The target was the excisionase from Erwiniaceae.

Target sequence: MINLECVPISMYCRATGESIEVINKRVRTGIWQEGRHVLRIYGVRERWIDLAAVDEWARKSRPSKDFEPNWAALDDH

Starting antibody Fv, with the heavy and light chains each numbered sequentially: VH: EVQLQQSGPVLVKPGASVKISCKASGYTFTNYEMHWVRQSNGKSLEWIGRIDPEDGSTSYKHNFKDKASLTVDKSSSTAYMELHSLTSEDSAVYYCARQAWSYWGQGTTLTVSS VL: QAVVTQESALTTSPGETVTLTCRSSTGDAAILPYANWVQEKPDHLFTGLIAGAINRLPGVPARFSGSLIGDKAALTITGAQTEDEAIYFCALDIDDVDVFGGGTKLTVL

A model of the two together, with the target as the first chain:
């Protein structure tokens, strides 16, 4: 069974229902990082999405009214 | 190391145009949008606009869209801002800054004086 | 047009923890995840610190952290150092327009 870890941004948008504009805003503001969540590949015009990086981001980014993240505890664990 | 090197200070008369450059090094120029910002009174920062160096597409703050023109030269990894119809109100320090505000140029002082 | 509000000045001492805050005039919490923090040191030296409200940029010391607290984005310096004396700007992306706060002057005595 093939396990795809990265997909074209067009496939990601179709699968998730998210618009390209939302993804662009995440990258522009630094919520997603070029070279980690969104990839530009030599010789390929379309950007790709690293699904593992996005999954990690989604699990860590849950809102909390009463907590500050402890970045020192999260950096290397 | 990422560097954004801006052109030197400019003194011009009202009504003139000026073109400020921002030469990027240490990263793939076309992978990141470039912002332009000005600082008029030493504390106040105003966003002017941004450009995607891959395709040249631009977005401007509404009050700057007739004042500023953003371009890039991919072959030299250089972003440009041309400012038009200058008045004394345009005297400020102008900065280029990479996407997510991660890296900034050293600033270009523009003085518009009669 | 939205205004981004920051403390005008704060004073701390070396080794202390200080928190700077940032909010929009509309109180819209939905824009806070887009917050960016930038440091200005003397002679117009600008450096990015935090992107996307919580992401420390490469090379930024671990004492700097970003968070969301209620209706505010926050920058916390845990164990402030004398070289942290600077002006700190918050930027928010509001309807595809970047809006800066007035900046917080941090004094470390």
């Amino acid at each position: 069974m093939i396990n795809l870890e990265c997909v074209p941004i067009s496939m990601y948008c179709r699968a998730t229902g998210e618009s390209i504009e939302v993804i662009n805003k995440r990258v522009r503001t630094g919520i997603w990082q070029e070279g980690r969540h969104v990839l530009r590949i030599y010789g390929v015009r379309e950007r790709w999405i690293d699904l593992a990086a996005v999954d990690e981001w989604a699990r860590k980014s849950r809102p909390s009214k009463d907590f500050e993240p402890n970045w020192a505890a999260l950096d290397d664990h | 190391e990422v560097q954004l090197q801006q052109s030197g200070p400019v003194l011009v008369k009202p009504g003139a145009s000026v073109k400020i450059s921002c030469k990027a090094s240490g990263y793939t120029f076309t992978n990141y949008e470039m912002h332009w910002v000005r600082q008029s009174n030493g504390k106040s920062l105003e966003w002017i606009g941004r450009i995607d160096p891959e395709d040249g597409s631009t977005s401007y703050k509404h009050n700057f869209k007739d004042k500023a023109s953003l371009t890039v030269d991919k072959s030299s990894s250089t972003a440009y801002m041309e400012l038009h119809s200058l008045t004394s109100e345009d005297s400020a320090v102008y900065y280029c800054a990479r996407q997510a505000w991660s890296y900034w140029g050293q600033g270009t002082t523009l003085t518009v004086s009669s | 047009q939205a205004v981004v509000t920051q403390e005008s000045a704060l004073t701390t001492s070396p080794g202390e923890t200080v928190t700077l805050t940032c909010r929009s005039s509309t109180g819209d919490a939905a824009i806070l995840p887009y917050a960016n923090w930038v440091q200005e040191k003397p002679d117009h030296l600008f450096t990015g610190l935090i992107a996307g409200a919580i992401n420390r940029l490469p090379g930024v010391p671990a004492r700097f952290s970003g968070s969301l607290i209620g209706d505010k984005a926050a920058l916390t310096i845990t164990g402030a150092q004398t070289e942290d004396e600077a002006i700190y700007f918050c930027a928010l992306d509001i309807d595809d327009v970047d809006v800066f706060g007035g900046g917080t002057k941090l004094t470390v005595l």

All structures and mutational effects were computed rather than measured experimentally.

## Step 1: CDR-L2

Following light G52S + I54A, predicted affinity decreased relative to the starting design, which remained the incumbent. The mutations replaced a flexible glycine and trimmed a hydrophobic side chain. Neither design was placed reliably on the target, so contacts offered no explanation.

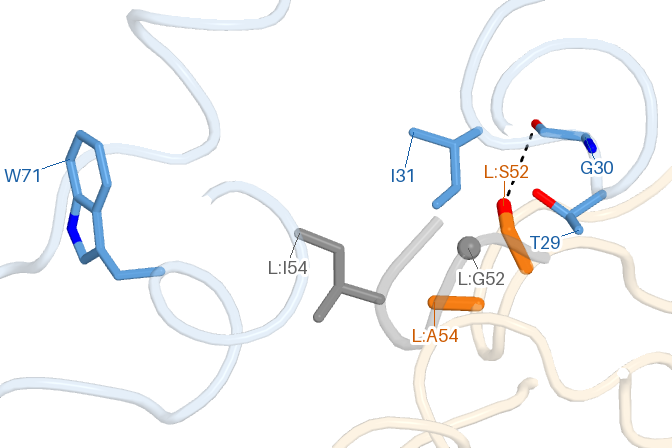
Light G52S + I54A, with old side chains in gray, new ones in orange, and target T29, G30, I31 and W71 in blue. Throughout, dashed lines are the polar contacts of just the one model drawn; only those that persist from model to model count as bonds in the text.

## Step 2: CDR-L1 and CDR-L2

Under light P33M + G52A, modelled binding was worse. Replacing proline and glycine may have altered the shapes available to both loops, but the binding mode remained uncertain.

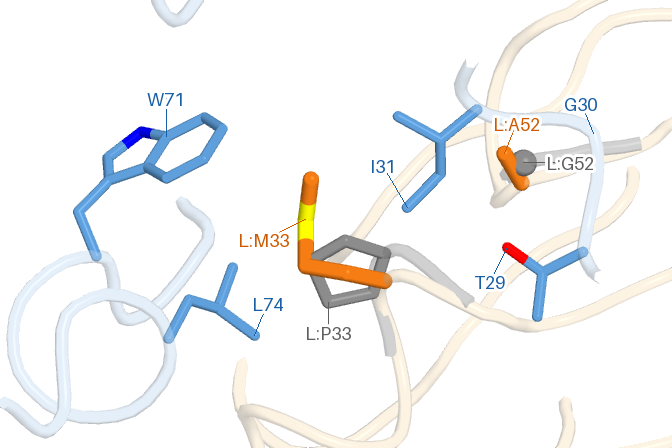
Light P33M + G52A with target T29, G30, I31, W71 and L74.

## Step 3: CDR-H2, CDR-H3 and CDR-L2

Checked in silico, heavy R50K + Q99L + light R56K looked like a downgrade. Both lysines preserved a positive charge, whereas leucine removed a hydrogen-bonding amide from CDR-H3. No dependable complex emerged to account for the decline.

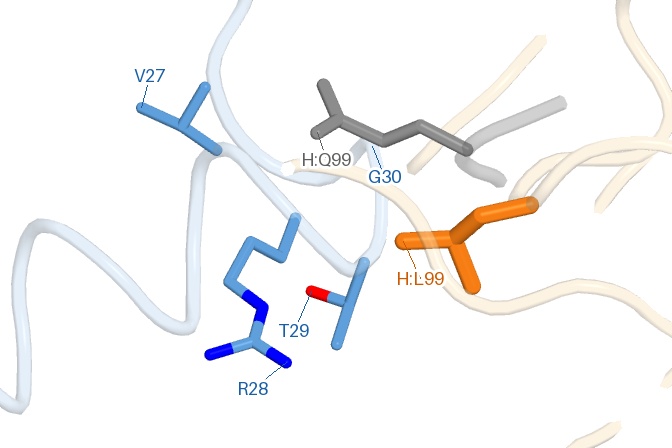
Heavy Q99L with target V27, R28, T29 and G30.

## Step 4: CDR-H1, CDR-H3 and CDR-L3

In the heavy N31S + Q99F + light D93L variant, predicted recognition of the target was poorer. One polar side chain was shortened, while an amide and an acid became hydrophobic. The interface was again unresolved.

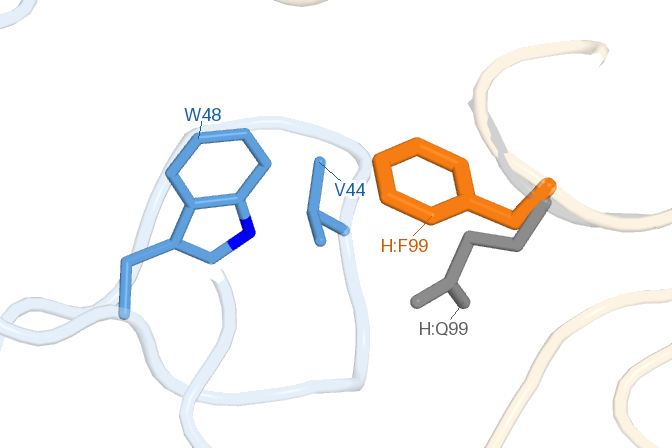
Heavy Q99F with target V44 and W48, the old binder superposed on the new pose.

## Step 5: CDR-H1 and CDR-L2

Following heavy E33Q + light I54F + L57I, predicted affinity increased, and the variant became the incumbent. A well-defined complex appeared, in which the neutral heavy Q33 lay against R28 of a target helix. Light F54 and I57 made no persistent contact. Although only the glutamine engaged the target, the gain could not be assigned to any single mutation.

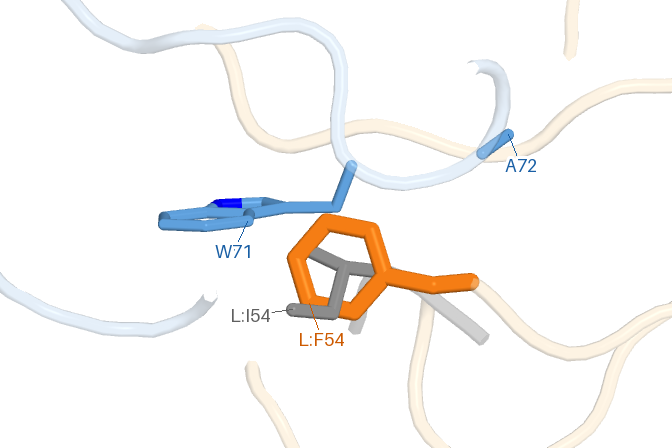
Light I54F with target W71 and A72.

## Step 6: CDR-H2

Under heavy S57K, modelled binding was essentially unaffected, and the mutation was set aside. Neither serine nor the longer, positively charged lysine contacted the target consistently, which probably explained the tolerance.

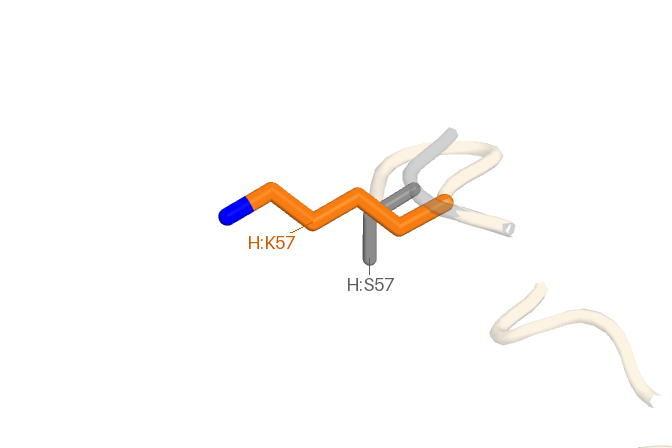
Heavy S57K, with no target residue near enough to be drawn.

## Step 7: CDR-H2 and CDR-L3

Assessed in silico, heavy R50T + light D93N appeared to be a severe downgrade, with no reliable binding mode. In the incumbent, heavy R50 rested against target R28 despite their like charges. Light D93 formed salt bridges with target K25 and R28, made a backbone hydrogen bond to K25 and touched T29. Neutralizing this acid may have outweighed any relief of repulsion, although lost arginine packing could also have mattered.

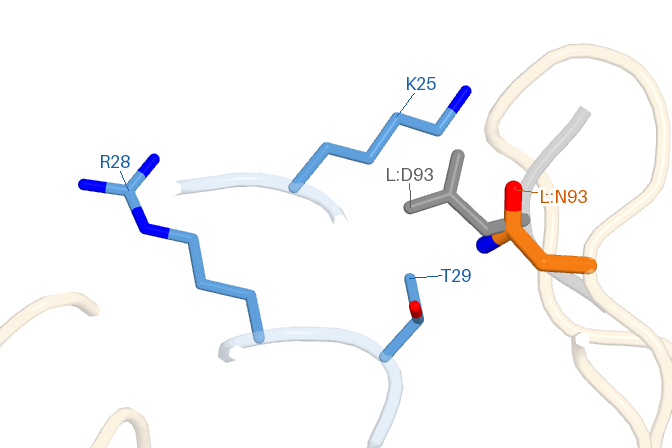
Light D93N with target K25, R28 and T29.

## Step 8: CDR-H3, CDR-L1 and CDR-L2

In the heavy Q99Y + light Y34W + N55V variant, predicted recognition was far poorer, and the complex became ill-defined. Heavy Q99 and light N55 had hydrogen-bonded to the target backbone at V27 and G30, respectively, while light Y34 lay against target K25, T29 and I31. Valine lacks a hydrogen-bonding side chain, and the larger aromatics may have crowded this closely fitted surface.

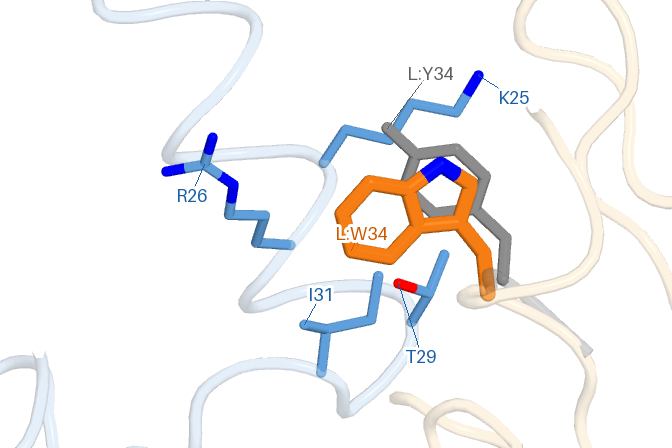
Light Y34W superposed on the earlier pose, with target K25, R26, T29 and I31.

## Step 9: CDR-H3, CDR-L1 and light framework

Following heavy W101F + light A30D + A51Q, computed affinity increased, and all three mutations were carried forward. Light A51 had only grazed target G30 and its neighbor T29, whereas the longer glutamine settled against target G30 and Q33. The other two positions made no lasting contact before or after.

The binder also shifted. Light N55 reached target Q33 and hydrogen-bonded to the target I31 backbone, and light D96 gained a salt bridge with target K25. Heavy N31, Q99 and A100 gave up interactions with target E34, V27 and R28, respectively. Closer light-chain engagement plausibly outweighed these losses, but no mutation was tested alone.

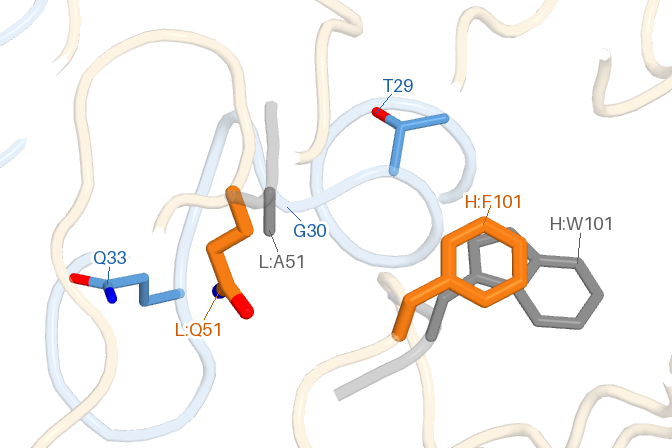
Heavy W101F + light A51Q with target T29, G30 and Q33.

## Step 10: CDR-H2 and CDR-L2

Under heavy S57K + light R56K, predicted binding was better, and both mutations entered the incumbent. Light R56 had merely brushed target Q33, whereas K56 made a backbone hydrogen bond to it. Light Q51 and N55 gained hydrogen bonds to target Q33 and R36, respectively. Heavy K57 still lacked stable contacts and had been neutral alone, so light R56K was the likelier cause, though that earlier test used a different background.

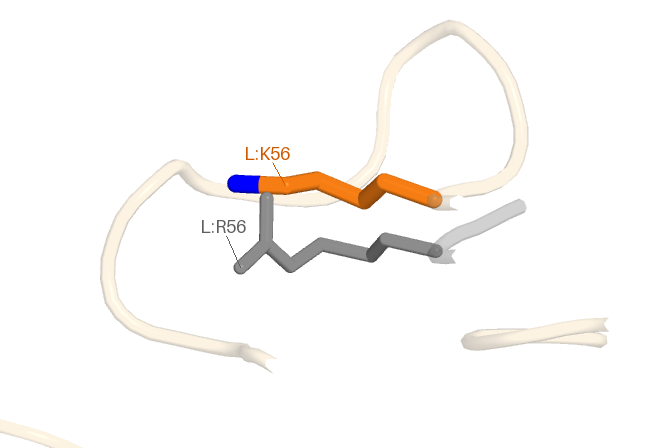
Light R56K, with no target residue within drawing range.

## Step 11: The light-chain CDRs

Examined in silico, light P33E + G52L + D93S looked like a major downgrade and could not be positioned with confidence. Light P33 had skimmed target I31, and light G52 had sat beside target T29, G30 and I31, where leucine may not have fitted. Serine at light position 93 also removed the charge that paired with target K25 and R28. Any of the three could have contributed.

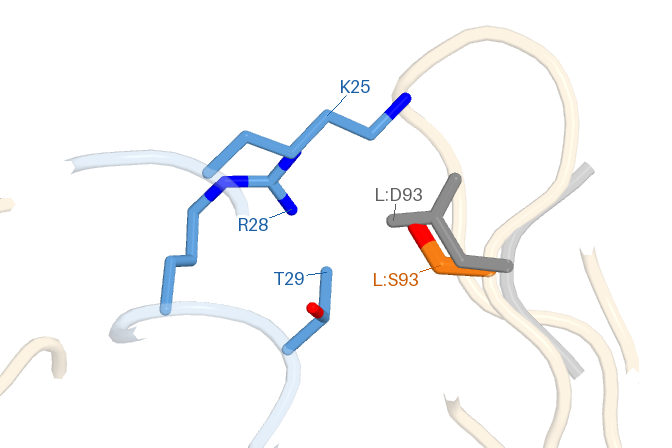
Light D93S superposed on the earlier pose, with target K25, R28 and T29.

## Step 12: CDR-H1 and light framework

In the heavy N31D + light Q51A variant, modelled recognition was much poorer, and the binding mode became uncertain. Heavy N31 had contacted and hydrogen-bonded to target R40, so an acid might have seemed suitable there. Alanine at light position 51, however, could not reproduce glutamine's reach or its hydrogen bond to target Q33. That loss was a plausible cause, although harm from the aspartate was not excluded.

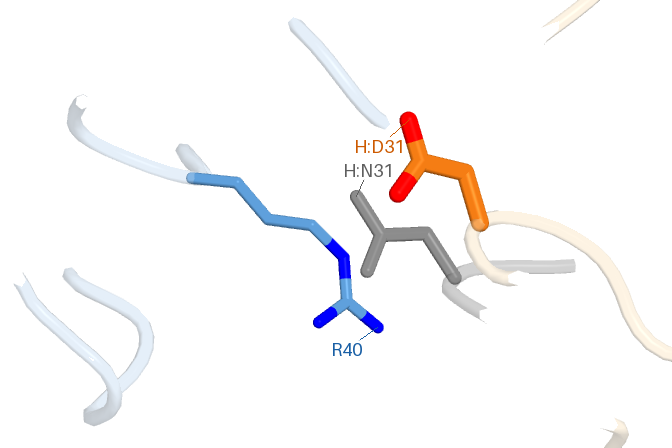
Heavy N31D with target R40.

## Step 13: CDR-H3

Following heavy Q99N, predicted affinity decreased sharply. Local contacts did not explain this: asparagine kept the hydrogen bond to the target V27 backbone and the packing against target R28, and added a bond to the R28 backbone. Elsewhere, target K25 lost its contact with light Y34 and its salt bridge with light D93. The shorter amide may have reached its partners only by displacing the light chain.

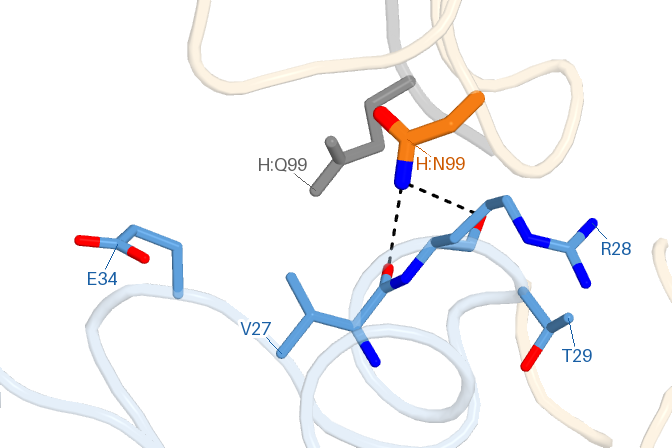
Heavy Q99N with target V27, R28, T29 and E34.

## Step 14: CDR-H1 and CDR-L1

Under heavy Y32K + light Y34F, computed binding was far worse, leaving no trustworthy complex. Heavy Y32 had rested on target E34, and light Y34 on target K25, T29 and I31. Lysine offered a complementary charge but sacrificed the aromatic surface, while phenylalanine kept the ring without its hydroxyl. The two effects were not separated.

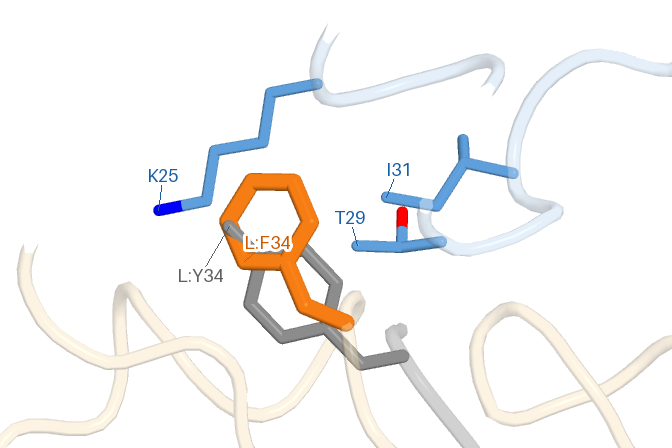
Light Y34F with target K25, T29 and I31.

## Step 15: CDR-L1

Checked in silico, light A29V looked like a large upgrade, and the variant became the incumbent. Neither alanine nor valine held a target contact, so the branched side chain probably acted by reshaping the loop. Light L32 now met target S61 and P63, and light Y34 left target K25 and T29 for the aromatic W57 in another helix. Light Q51 lost its packing against target G30.

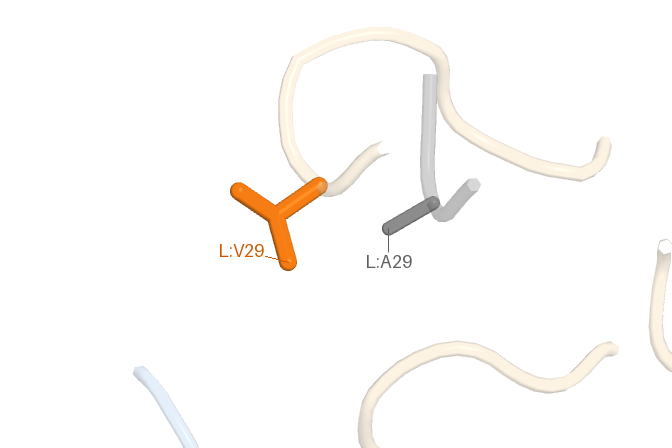
Light A29V, the old binder superposed on the new pose, with no target residue near enough to be drawn.

## Step 16: CDR-L1, light framework and CDR-L2

In the light Y34F + Q51T + N55Q variant, predicted recognition was far poorer, and no clear binding mode remained. Light Y34 had contacted target I31, W57 and S61 and hydrogen-bonded to S61, a bond probably lost with the hydroxyl. Threonine was likely too short to preserve the bonds from light Q51 to target Q33 and the G30 backbone. Light N55 had made only glancing contacts, but lengthening it could also have contributed.

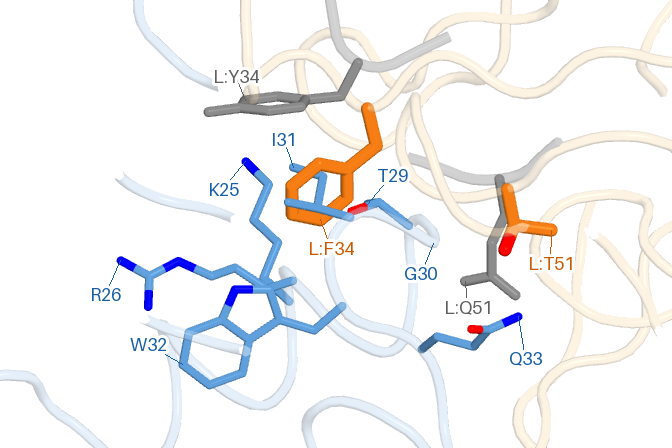
Light Y34F + Q51T superposed on the earlier pose, with target residues including T29, G30, I31 and Q33.

## The resulting design

The best design arose at step 15 and was predicted to bind far better than the start. It carried heavy E33Q + S57K + W101F and light A29V + A30D + A51Q + I54F + R56K + L57I.

Final sequence: VH: EVQLQQSGPVLVKPGASVKISCKASGYTFTNYQMHWVRQSNGKSLEWIGRIDPEDGKTSYKHNFKDKASLTVDKSSSTAYMELHSLTSEDSAVYYCARQAFSYWGQGTTLTVSS VL: QAVVTQESALTTSPGETVTLTCRSSTGDVDILPYANWVQEKPDHLFTGLIQGAFNKIPGVPARFSGSLIGDKAALTITGAQTEDEAIYFCALDIDDVDVFGGGTKLTVL

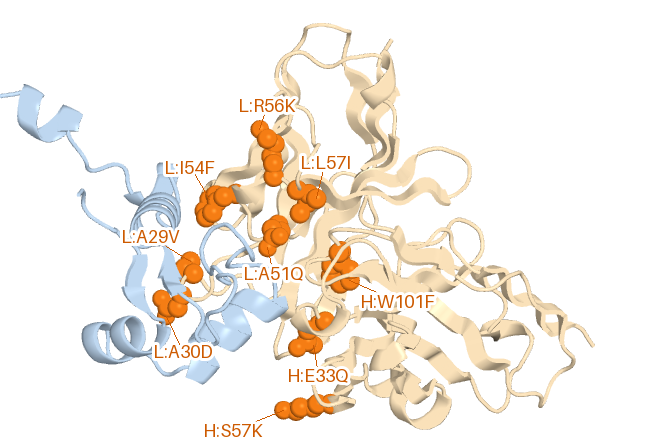
The whole final complex, with the target pale blue, the binder pale orange and side chains differing from the start as orange spheres.

The predictions favored an acidic CDR-L3 facing target K25 and R28. In the final model, light D96 supplied those salt bridges, while light D93 lay against target T29. Along target V27 to Q33, they favored hydrogen-bonding partners: glutamine at heavy 99 and light 51, asparagine at light 36, and backbone bonds involving light G52 and K56. Heavy N31 and Y32 covered target R40 and E34, and heavy Q33 and R50 met target R28. From target W57 to P63, the preferred partners were hydrophobic or aromatic, namely light L32, F54 and Y34, the last also bonding to target S61, with light V29 apparently helping indirectly.

The predictions most clearly disfavored shortening heavy Q99. Neutralizing light D93, enlarging light G52, shortening light Q51 and replacing light Y34 were also consistently unfavorable, although each was tested only alongside other mutations.